Client: Which surface does my minibinder cover on the DUF4304 domain-containing protein from Phytoactinopolyspora alkaliphila?

The target is: MTDGIELVDEELARELIAQGYEKTGRHASKGFGDEVTCYSFMHVSVRVVRDRGQWFFEASPTNGVDWFDADLWHACLTNETPPVEPRASAAQAHLLTNDLADLTETAQEAPMATVERLRSLRRARSQQRIGLDVGEDNS

The 79-residue starting binder is: DEAERALERLFGRARRREFVQDIMEILLDLLPKAIEAEEDGDEEGAEEYRRKFRKAYNFLVRFLAEEAREEAEEEEEEQ

Co-folded model of the target and the binder:
């Protein structure tokens, strides 16, 4: 169960292919297993980054120019606030898989408006991460 | 080899740059707000903007110092 990140990664890859994405590249670093796998469909790109045992799931509405993580995408698509603390990698992969159809449609329909919304959400999250818009820290 | 190392640095550097850029934009937003509040005679608001500015600035300084330390350690371990 806790070793399910590879299964979730495989499920995402299958969903990407099912929705018409093409695998456009794979870069393997000679470090400790670092790897980047990219997928594309028109202007939309998805990348799976494995960096020192950590997994990152990101998508770009601008053909790999601007990248945003799965938490930001989910917040954008649901008009919610993204979590300050990143979800676990498996949860991020599940979000991206489940959001993929909406993400693809939104990015194709309005790529620049989508970038603007995602950047705004990222800035708000960064404000929360440094403690500006969260409740007072009285300790 | 060299290209692969550069790609690793670009990915890490880009992520750090994004967070630093976000903090810088927050600072640039807060500074004129503090000045405008002071000029308008809103001392309570000006103090709140200054407090937020100092908090963000101190965070940025600490973040950059820690990144510099981590980079130095990685270079030594790489040999």
């Amino acid at each position: 169960m806790t070793d399910g990140i590879e299964l979730v990664d495989e499920e995402l890859a299958r969903e990407l292919i099912a929705q018409g994405y093409e695998k456009t590249g794979r870069h393997a670093s000679k470090g400790f297993g670092d790897e980047v796998t990219c997928y594309s469909f028109m202007h939309v790109s998805v990348r799976v980054v494995r960096d020192r045992g950590q997994w990152f799931f990101e998508a770009s509405p601008t053909n790999g120019v601007d990248w945003f993580d799965a938490d930001l995408w989910h917040a954008c698509l649901t008009n919610e606030t993204p979590p300050v603390e990143p979800r676990a990698s498996a949860a991020q992969a599940h979000l991206l898989t489940n959001d993929l159809a909406d993400l693809t449609e939104t990015a194709q329909e309005a790529p620049m408006a989508t970038v603007e919304r995602l950047r705004s959400l990222r800035r708000a999250r960064s404000q929360q991460r440094i403690g500006l818009d969260v409740g007072e820290d009285n300790s | 080899d060299e290209a692969e190392r550069a790609l690793e640095r670009l990915f890490g550097r880009a992520r750090r740059r994004e967070f630093v850029q976000d903090i810088m934009e927050i600072l640039l937003d807060l500074l004129p707000k503090a000045i405008e509040a002071e000029e308008d005679g809103d001392e309570e608001g000006a103090e709140e903007y200054r407090r937020k500015f100092r908090k963000a600035y101190n965070f940025l300084v600490r973040f950059l110092a820690e990144e510099a330390r981590e980079e130095a350690e990685e270079e030594e371990e790489e040999q």

Consultant: Its two helices mainly cover the target's helical stretch from Arg122 to Ile130 and the loop that follows. All structures here are computed, and every effect on binding is predicted rather than measured.

Client: The first round is Glu8Ser+Ile26Ala+Lys52Arg+Ala56Val. Binder Ile26 meets target Arg123 and Gln127, Lys52 meets target Leu132, Ala56 grazes the target, and Glu8 has no steady partner. Is binding up, down, or flat?

Consultant: Down, as predicted, with no reliable pose. Trimming Ile26 may cost packing, but that replacement isn't isolated.

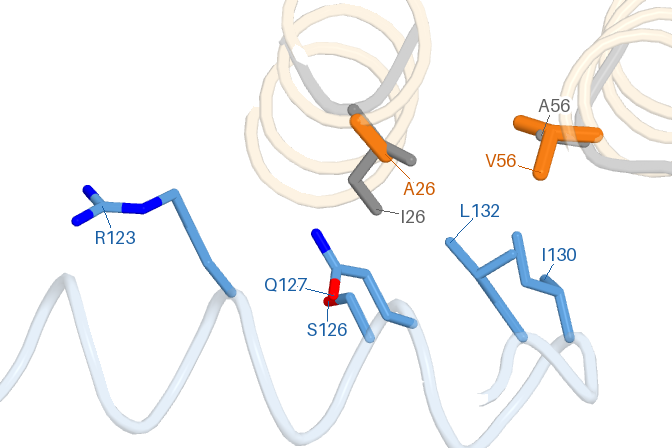
Ile26Ala+Ala56Val, with old side chains gray, new ones orange, and target residues, including Arg123, Gln127 and Ile130, blue. In every panel, a dashed line is a polar contact in that particular model; the text goes by what most predictions agree on, which may be fewer bonds.

Client: Ile26Val+Arg51Met changes that isoleucine and an arginine without steady contact. Does this variant hold on more tightly?

Consultant: Seemingly not; its predicted grip loosens. The pose shifts, and valine still meets target Arg123 and Gln127, perhaps less snugly.

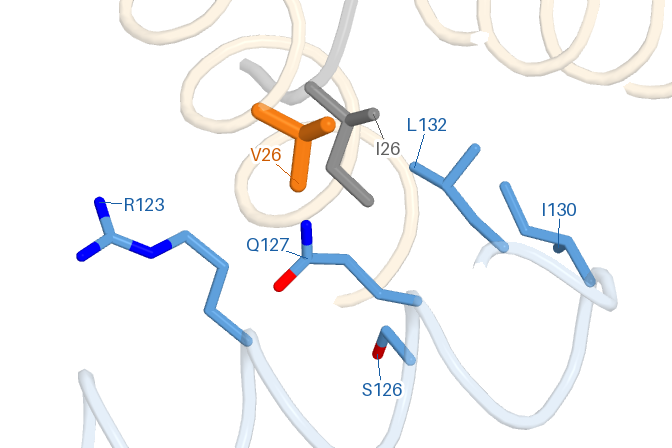
Ile26Val beside target Arg123 and Gln127.

Client: Binder Arg9 has no steady partner, while Phe59 rests on target Ile130. Tell me plainly whether Arg9Ile+Phe59Tyr helps or harms.

Consultant: It harms predicted binding. The binder shifts, but tyrosine keeps that contact and Ile9 finds none, so the contacts don't explain it.

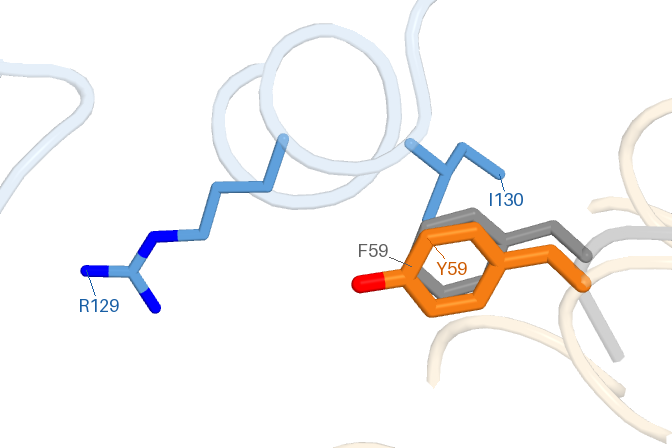
Phe59Tyr beside target Arg129 and Ile130.

Client: Binder Glu4 is unengaged, and Glu25 grazes target Arg123. Up, down, or flat after Glu4Gln+Glu25Pro?

Consultant: Predicted binding is down, and placement becomes uncertain. Proline lacks a backbone hydrogen-bond donor and probably disturbs the first helix.

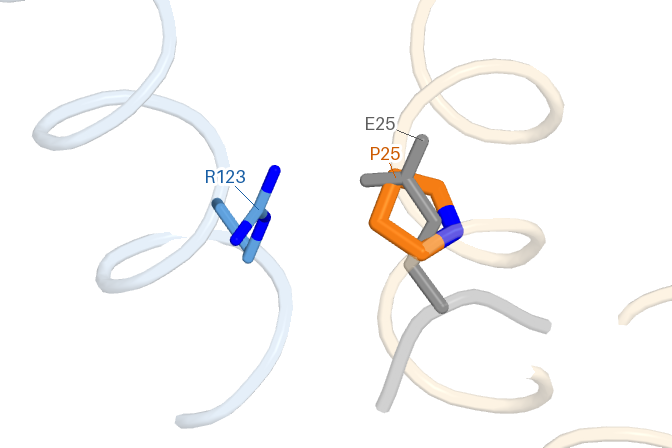
Glu25Pro beside target Arg123.

Client: Binder Phe11 lacks steady contact, while Phe19 lies against target Ser126 and Ile130. Does Phe11Leu+Phe19Leu tighten the hold?

Consultant: Seemingly not; the modelled hold weakens. No clear pose emerges, possibly because leucine covers less surface than either ring.

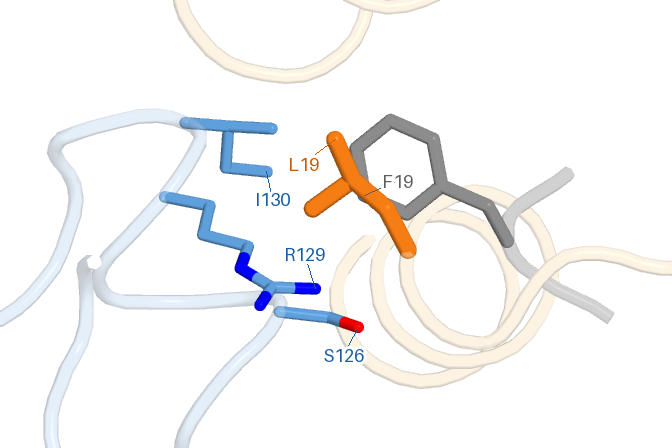
Phe19Leu, overlaid on the earlier pose, near target Ser126 and Ile130.

Client: Does Lys52Gln+Phe59Lys help or harm? The old residues lean on target Leu132 and Ile130, respectively.

Consultant: It harms predicted binding greatly, leaving no dependable pose. A charge probably suits the nonpolar Ile130 poorly.

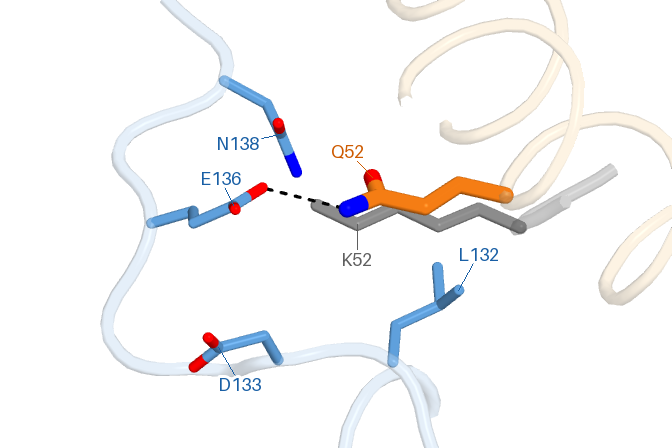
Lys52Gln near target Leu132 and Asp133.

Client: Binder Asp22 forms a salt bridge with target Arg122 and a hydrogen bond with target Ser126. Ile26 covers target Arg123 and Gln127. Which way does Asp22Lys+Ile26Tyr move binding?

Consultant: Down, by prediction, with the pose unresolved. Lysine would face a positive arginine, and tyrosine may crowd its neighbours.

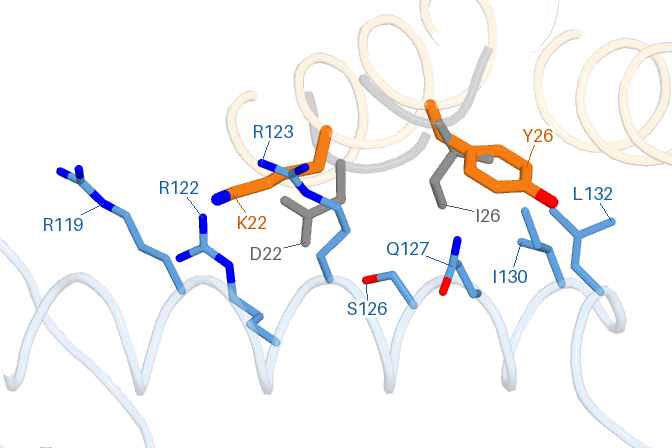
Asp22Lys+Ile26Tyr, overlaid on the earlier pose, near target Arg122, Arg123 and Gln127.

Client: Is the grip tighter with Phe11His+Glu18Asn+Phe19Ile+Phe59Glu? Binder Glu18 pairs with target Arg122, Phe19 and Phe59 share target Ile130, and Phe11 is unengaged.

Consultant: Seemingly not; the computed grip is far looser, without a trustworthy pose. Removing a salt bridge and two contacting rings together is probably too much.

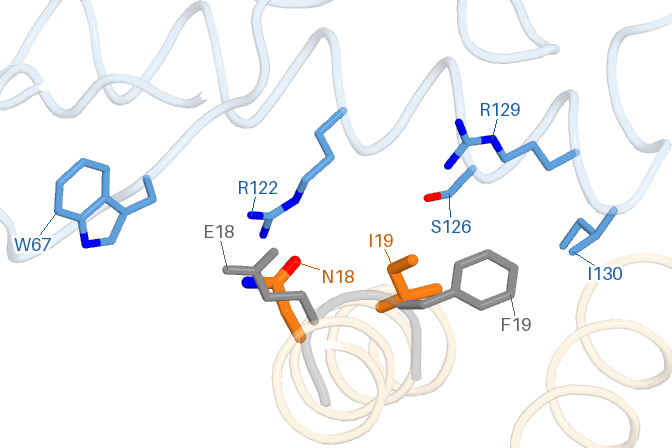
Glu18Asn+Phe19Ile, overlaid on the earlier pose, near target Arg122, Ser126 and Ile130.

Client: Asp22Ser+Phe59Tyr replaces the acid at target Arg122 and Ser126, and the ring on target Ile130. Help or harm?

Consultant: Severe harm is predicted, and the binder has no settled position. Serine cannot keep the salt bridge, a plausible cause, though tyrosine may contribute.

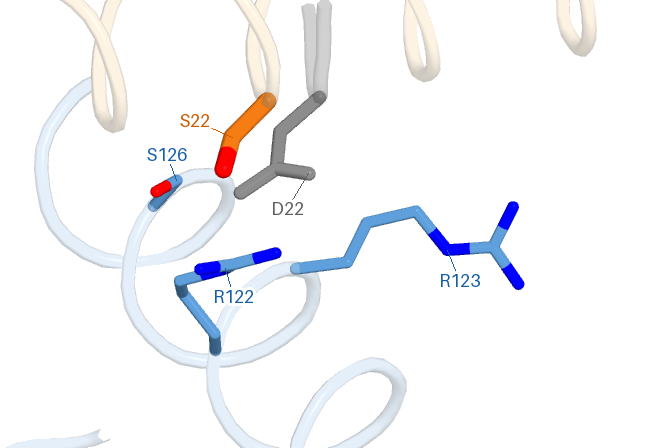
Asp22Ser near target Arg122, Arg123 and Ser126.

Client: Binder Glu25 brushes target Arg123, and Ile26 meets target Arg123 and Gln127. Up, down, or flat after Glu25Asp+Ile26Leu?

Consultant: About flat in the prediction, so neither is kept. In a shifted pose, Asp25 forms a salt bridge with target Arg123, while Leu26 retains only Gln127. Gain and loss may cancel.

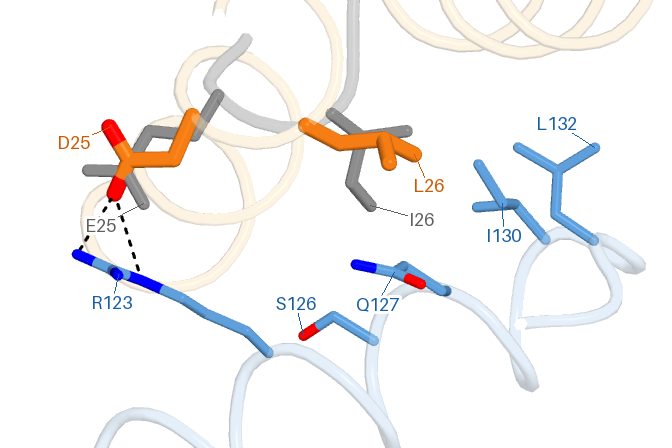
Glu25Asp+Ile26Leu beside target Arg123 and Gln127.

Client: Asp22Met+Ile26Lys changes the partners of target Arg122, Ser126, Arg123 and Gln127. Does it hold more tightly?

Consultant: Seemingly not; a much weaker hold is expected, with no credible pose. Removing an acid and adding a base beside two arginines probably spoils the charge match.

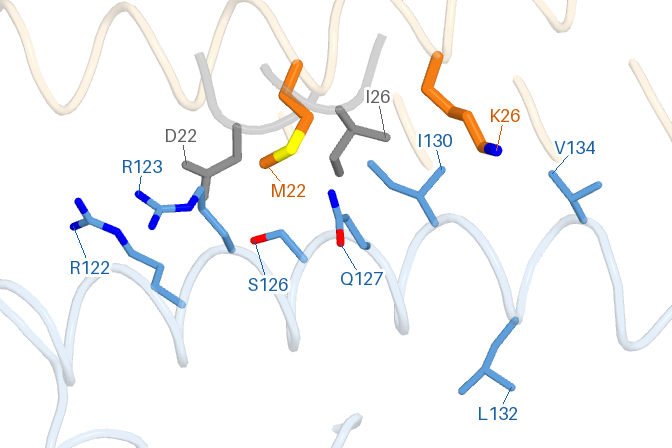
Asp22Met+Ile26Lys near target Arg122, Arg123 and Gln127.

Client: Does Arg15Glu+Ile26Val+Lys52Gly+Phe59Tyr help or harm? Binder Arg15 lies on target Phe56, and the others cover target Arg123, Gln127, Leu132 and Ile130.

Consultant: It badly harms modelled binding, and placement is unclear. Glycine may loosen the second helix, and Glu15 may be repelled by nearby target acids.

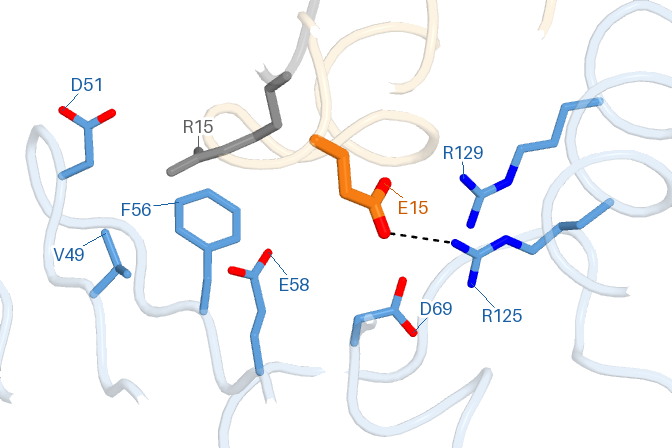
Arg15Glu near target Asp51, Phe56 and Glu58.

Client: Binder Leu30 skims target Leu132, and Phe59 sits on target Ile130. Where does binding go with Leu30Pro+Phe59Ala?

Consultant: Down, as computed, without a convincing pose. Proline may distort the helix, while alanine offers little packing. The starting sequence remains the best design so far.

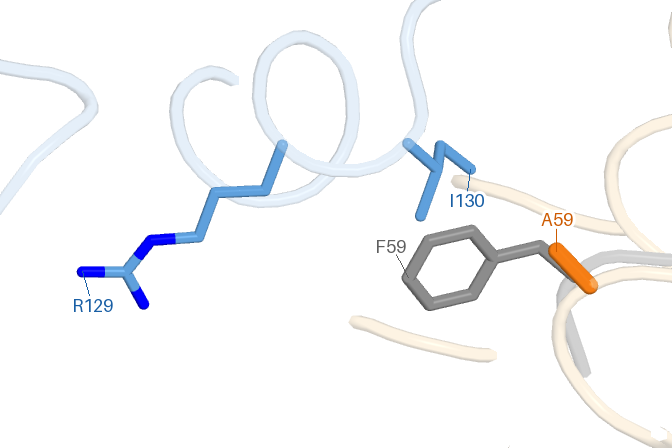
Phe59Ala, overlaid on the earlier pose, near target Arg129 and Ile130.

Client: Phe11Arg+Glu48Lys changes two residues without steady partners. Does the variant hold on more tightly?

Consultant: Seemingly yes; predicted binding improves, and both replacements carry forward. The pose shifts, Arg11 grazes target Gln54, Lys48 grazes target Asp137, and binder Arg9 gains a salt bridge with target Glu85. Added positive charge may suit the target's acidic patches.

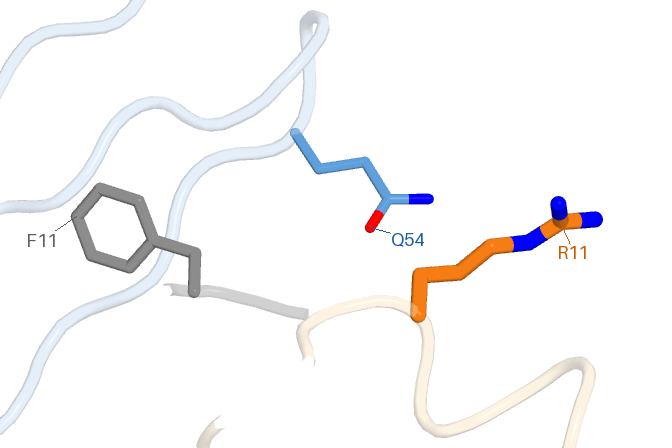
Phe11Arg near target Gln54, with the old binder overlaid on the new pose.

Client: In that design, Glu8 has no steady contact and Gly12 just reaches target Asp51. Does Glu8Leu+Gly12Arg help or harm?

Consultant: It helps predicted binding greatly, and both are kept. The binder shifts again: Leu8 nestles against target Asp34, Val36 and Asp51, and Arg12 forms a salt bridge with that Asp51 despite target Arg52 nearby. Binder Glu4 now reaches target His27, Ala28 and Ser29. These gains apparently outweigh losing the Arg9 bridge and Arg15's contact with target Phe56.

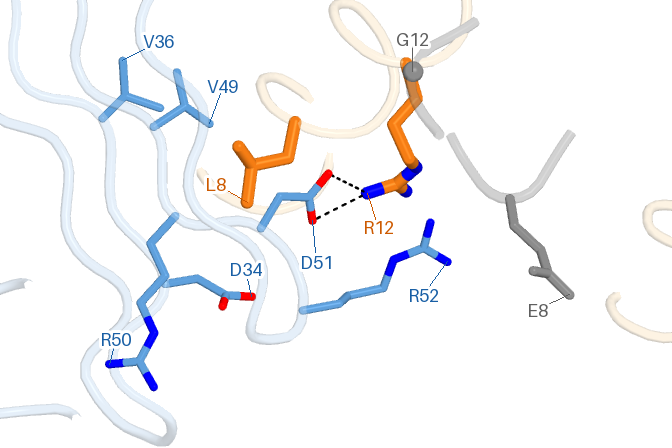
Glu8Leu+Gly12Arg near target Asp34, Val36 and Asp51, with the old binder overlaid on the new pose.

Client: Besides those Glu4 contacts, binder Phe19, Lys52 and Phe59 still cover target Ser126, Ile130 and Leu132. Up, down, or flat after Glu4Leu+Phe19Glu+Lys52Glu+Phe59Tyr?

Consultant: Up, by prediction, and all four join the best design so far. Leu4 adds target Asp34, Glu35 and Val36 to its contacts. Glu19 hydrogen-bonds to target Ser126, which binder Asp22 releases, and pairs with target Arg129. Tyr59 keeps target Ile130, and Glu52 keeps target Leu132, though near the like-charged Asp133. Broader packing and the new salt bridge may explain the gain, but no replacement is isolated.

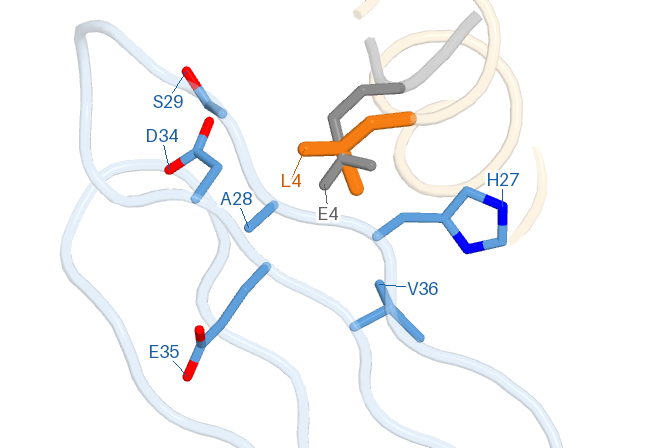
Glu4Leu among target His27, Ala28, Ser29, Asp34, Glu35 and Val36.

Client: Binder Leu7 brushes target His27, and Glu25 now forms a salt bridge with target Arg123. Does Leu7Met+Glu25Leu grip more tightly?

Consultant: Seemingly not; the expected grip stays similar, and neither is kept. Met7 lies against target His27 and Val36, while Leu25 touches target Arg123 without the charge pairing, perhaps an even trade.

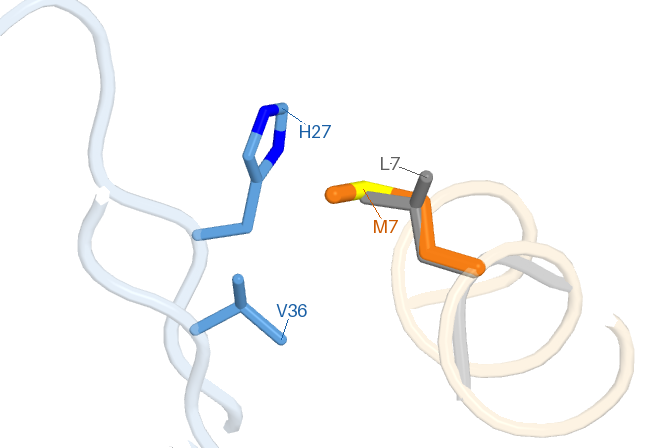
Leu7Met beside target His27 and Val36.

Client: Binder Leu8 covers target Asp34, Val36 and Asp51, and Lys48 now pairs with target Asp133. Plainly, does Leu8Glu+Lys48Tyr help or harm?

Consultant: It harms predicted binding greatly. The pose shifts, Glu8 only grazes target Asp34, Tyr48 loses the salt bridge, and binder Leu4 leaves target His27, Ala28 and Ser29. Glutamate is probably repelled by the acids that leucine lies between.

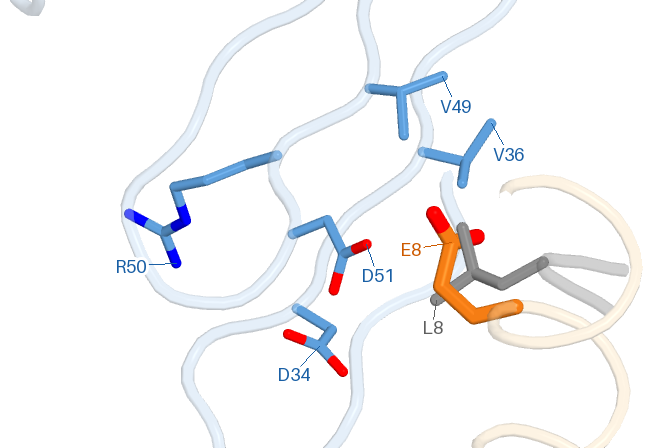
Leu8Glu near target Asp34, Val36 and Asp51.

Client: Which design is best overall?

Consultant: The one carrying Glu4Leu+Glu8Leu+Phe11Arg+Gly12Arg+Phe19Glu+Glu48Lys+Lys52Glu+Phe59Tyr. It is predicted to bind far better than the start, with a confidently modelled interface.

Its sequence is: DEALRALLRLRRRARRREEVQDIMEILLDLLPKAIEAEEDGDEEGAEKYRREFRKAYNYLVRFLAEEAREEAEEEEEEQ

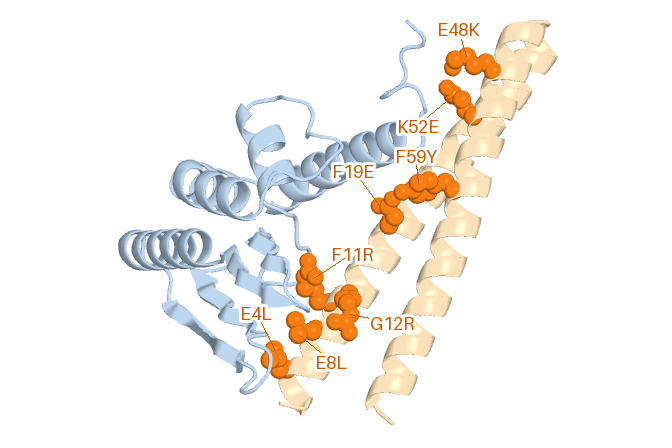
The final complex, with the target pale blue, the binder pale orange, and side chains that differ from the start as orange spheres.

Client: What does this target want from a binder?

Consultant: The predictions favor a first helix with three zones. Leucines at 4 and 8 cover the patch around target Val36. Arginines at 11, 12 and 15 pair with target Glu58 and Asp51. Acids at 18, 19, 22 and 25 meet target Arg122, Arg123 and Arg129, with binder Ile26 packing alongside.

On the second helix, they favor Lys48 opposite target Asp133, long side chains at 52 and 55 against target Leu132, and Ala56 and an aromatic ring at 59 against target Ile130.

Because replacements come in groups, individual preferences are inferences. The predictions argue against helix prolines, an acid at 8, losing the acid at 22, and a charged or tiny side chain at 59.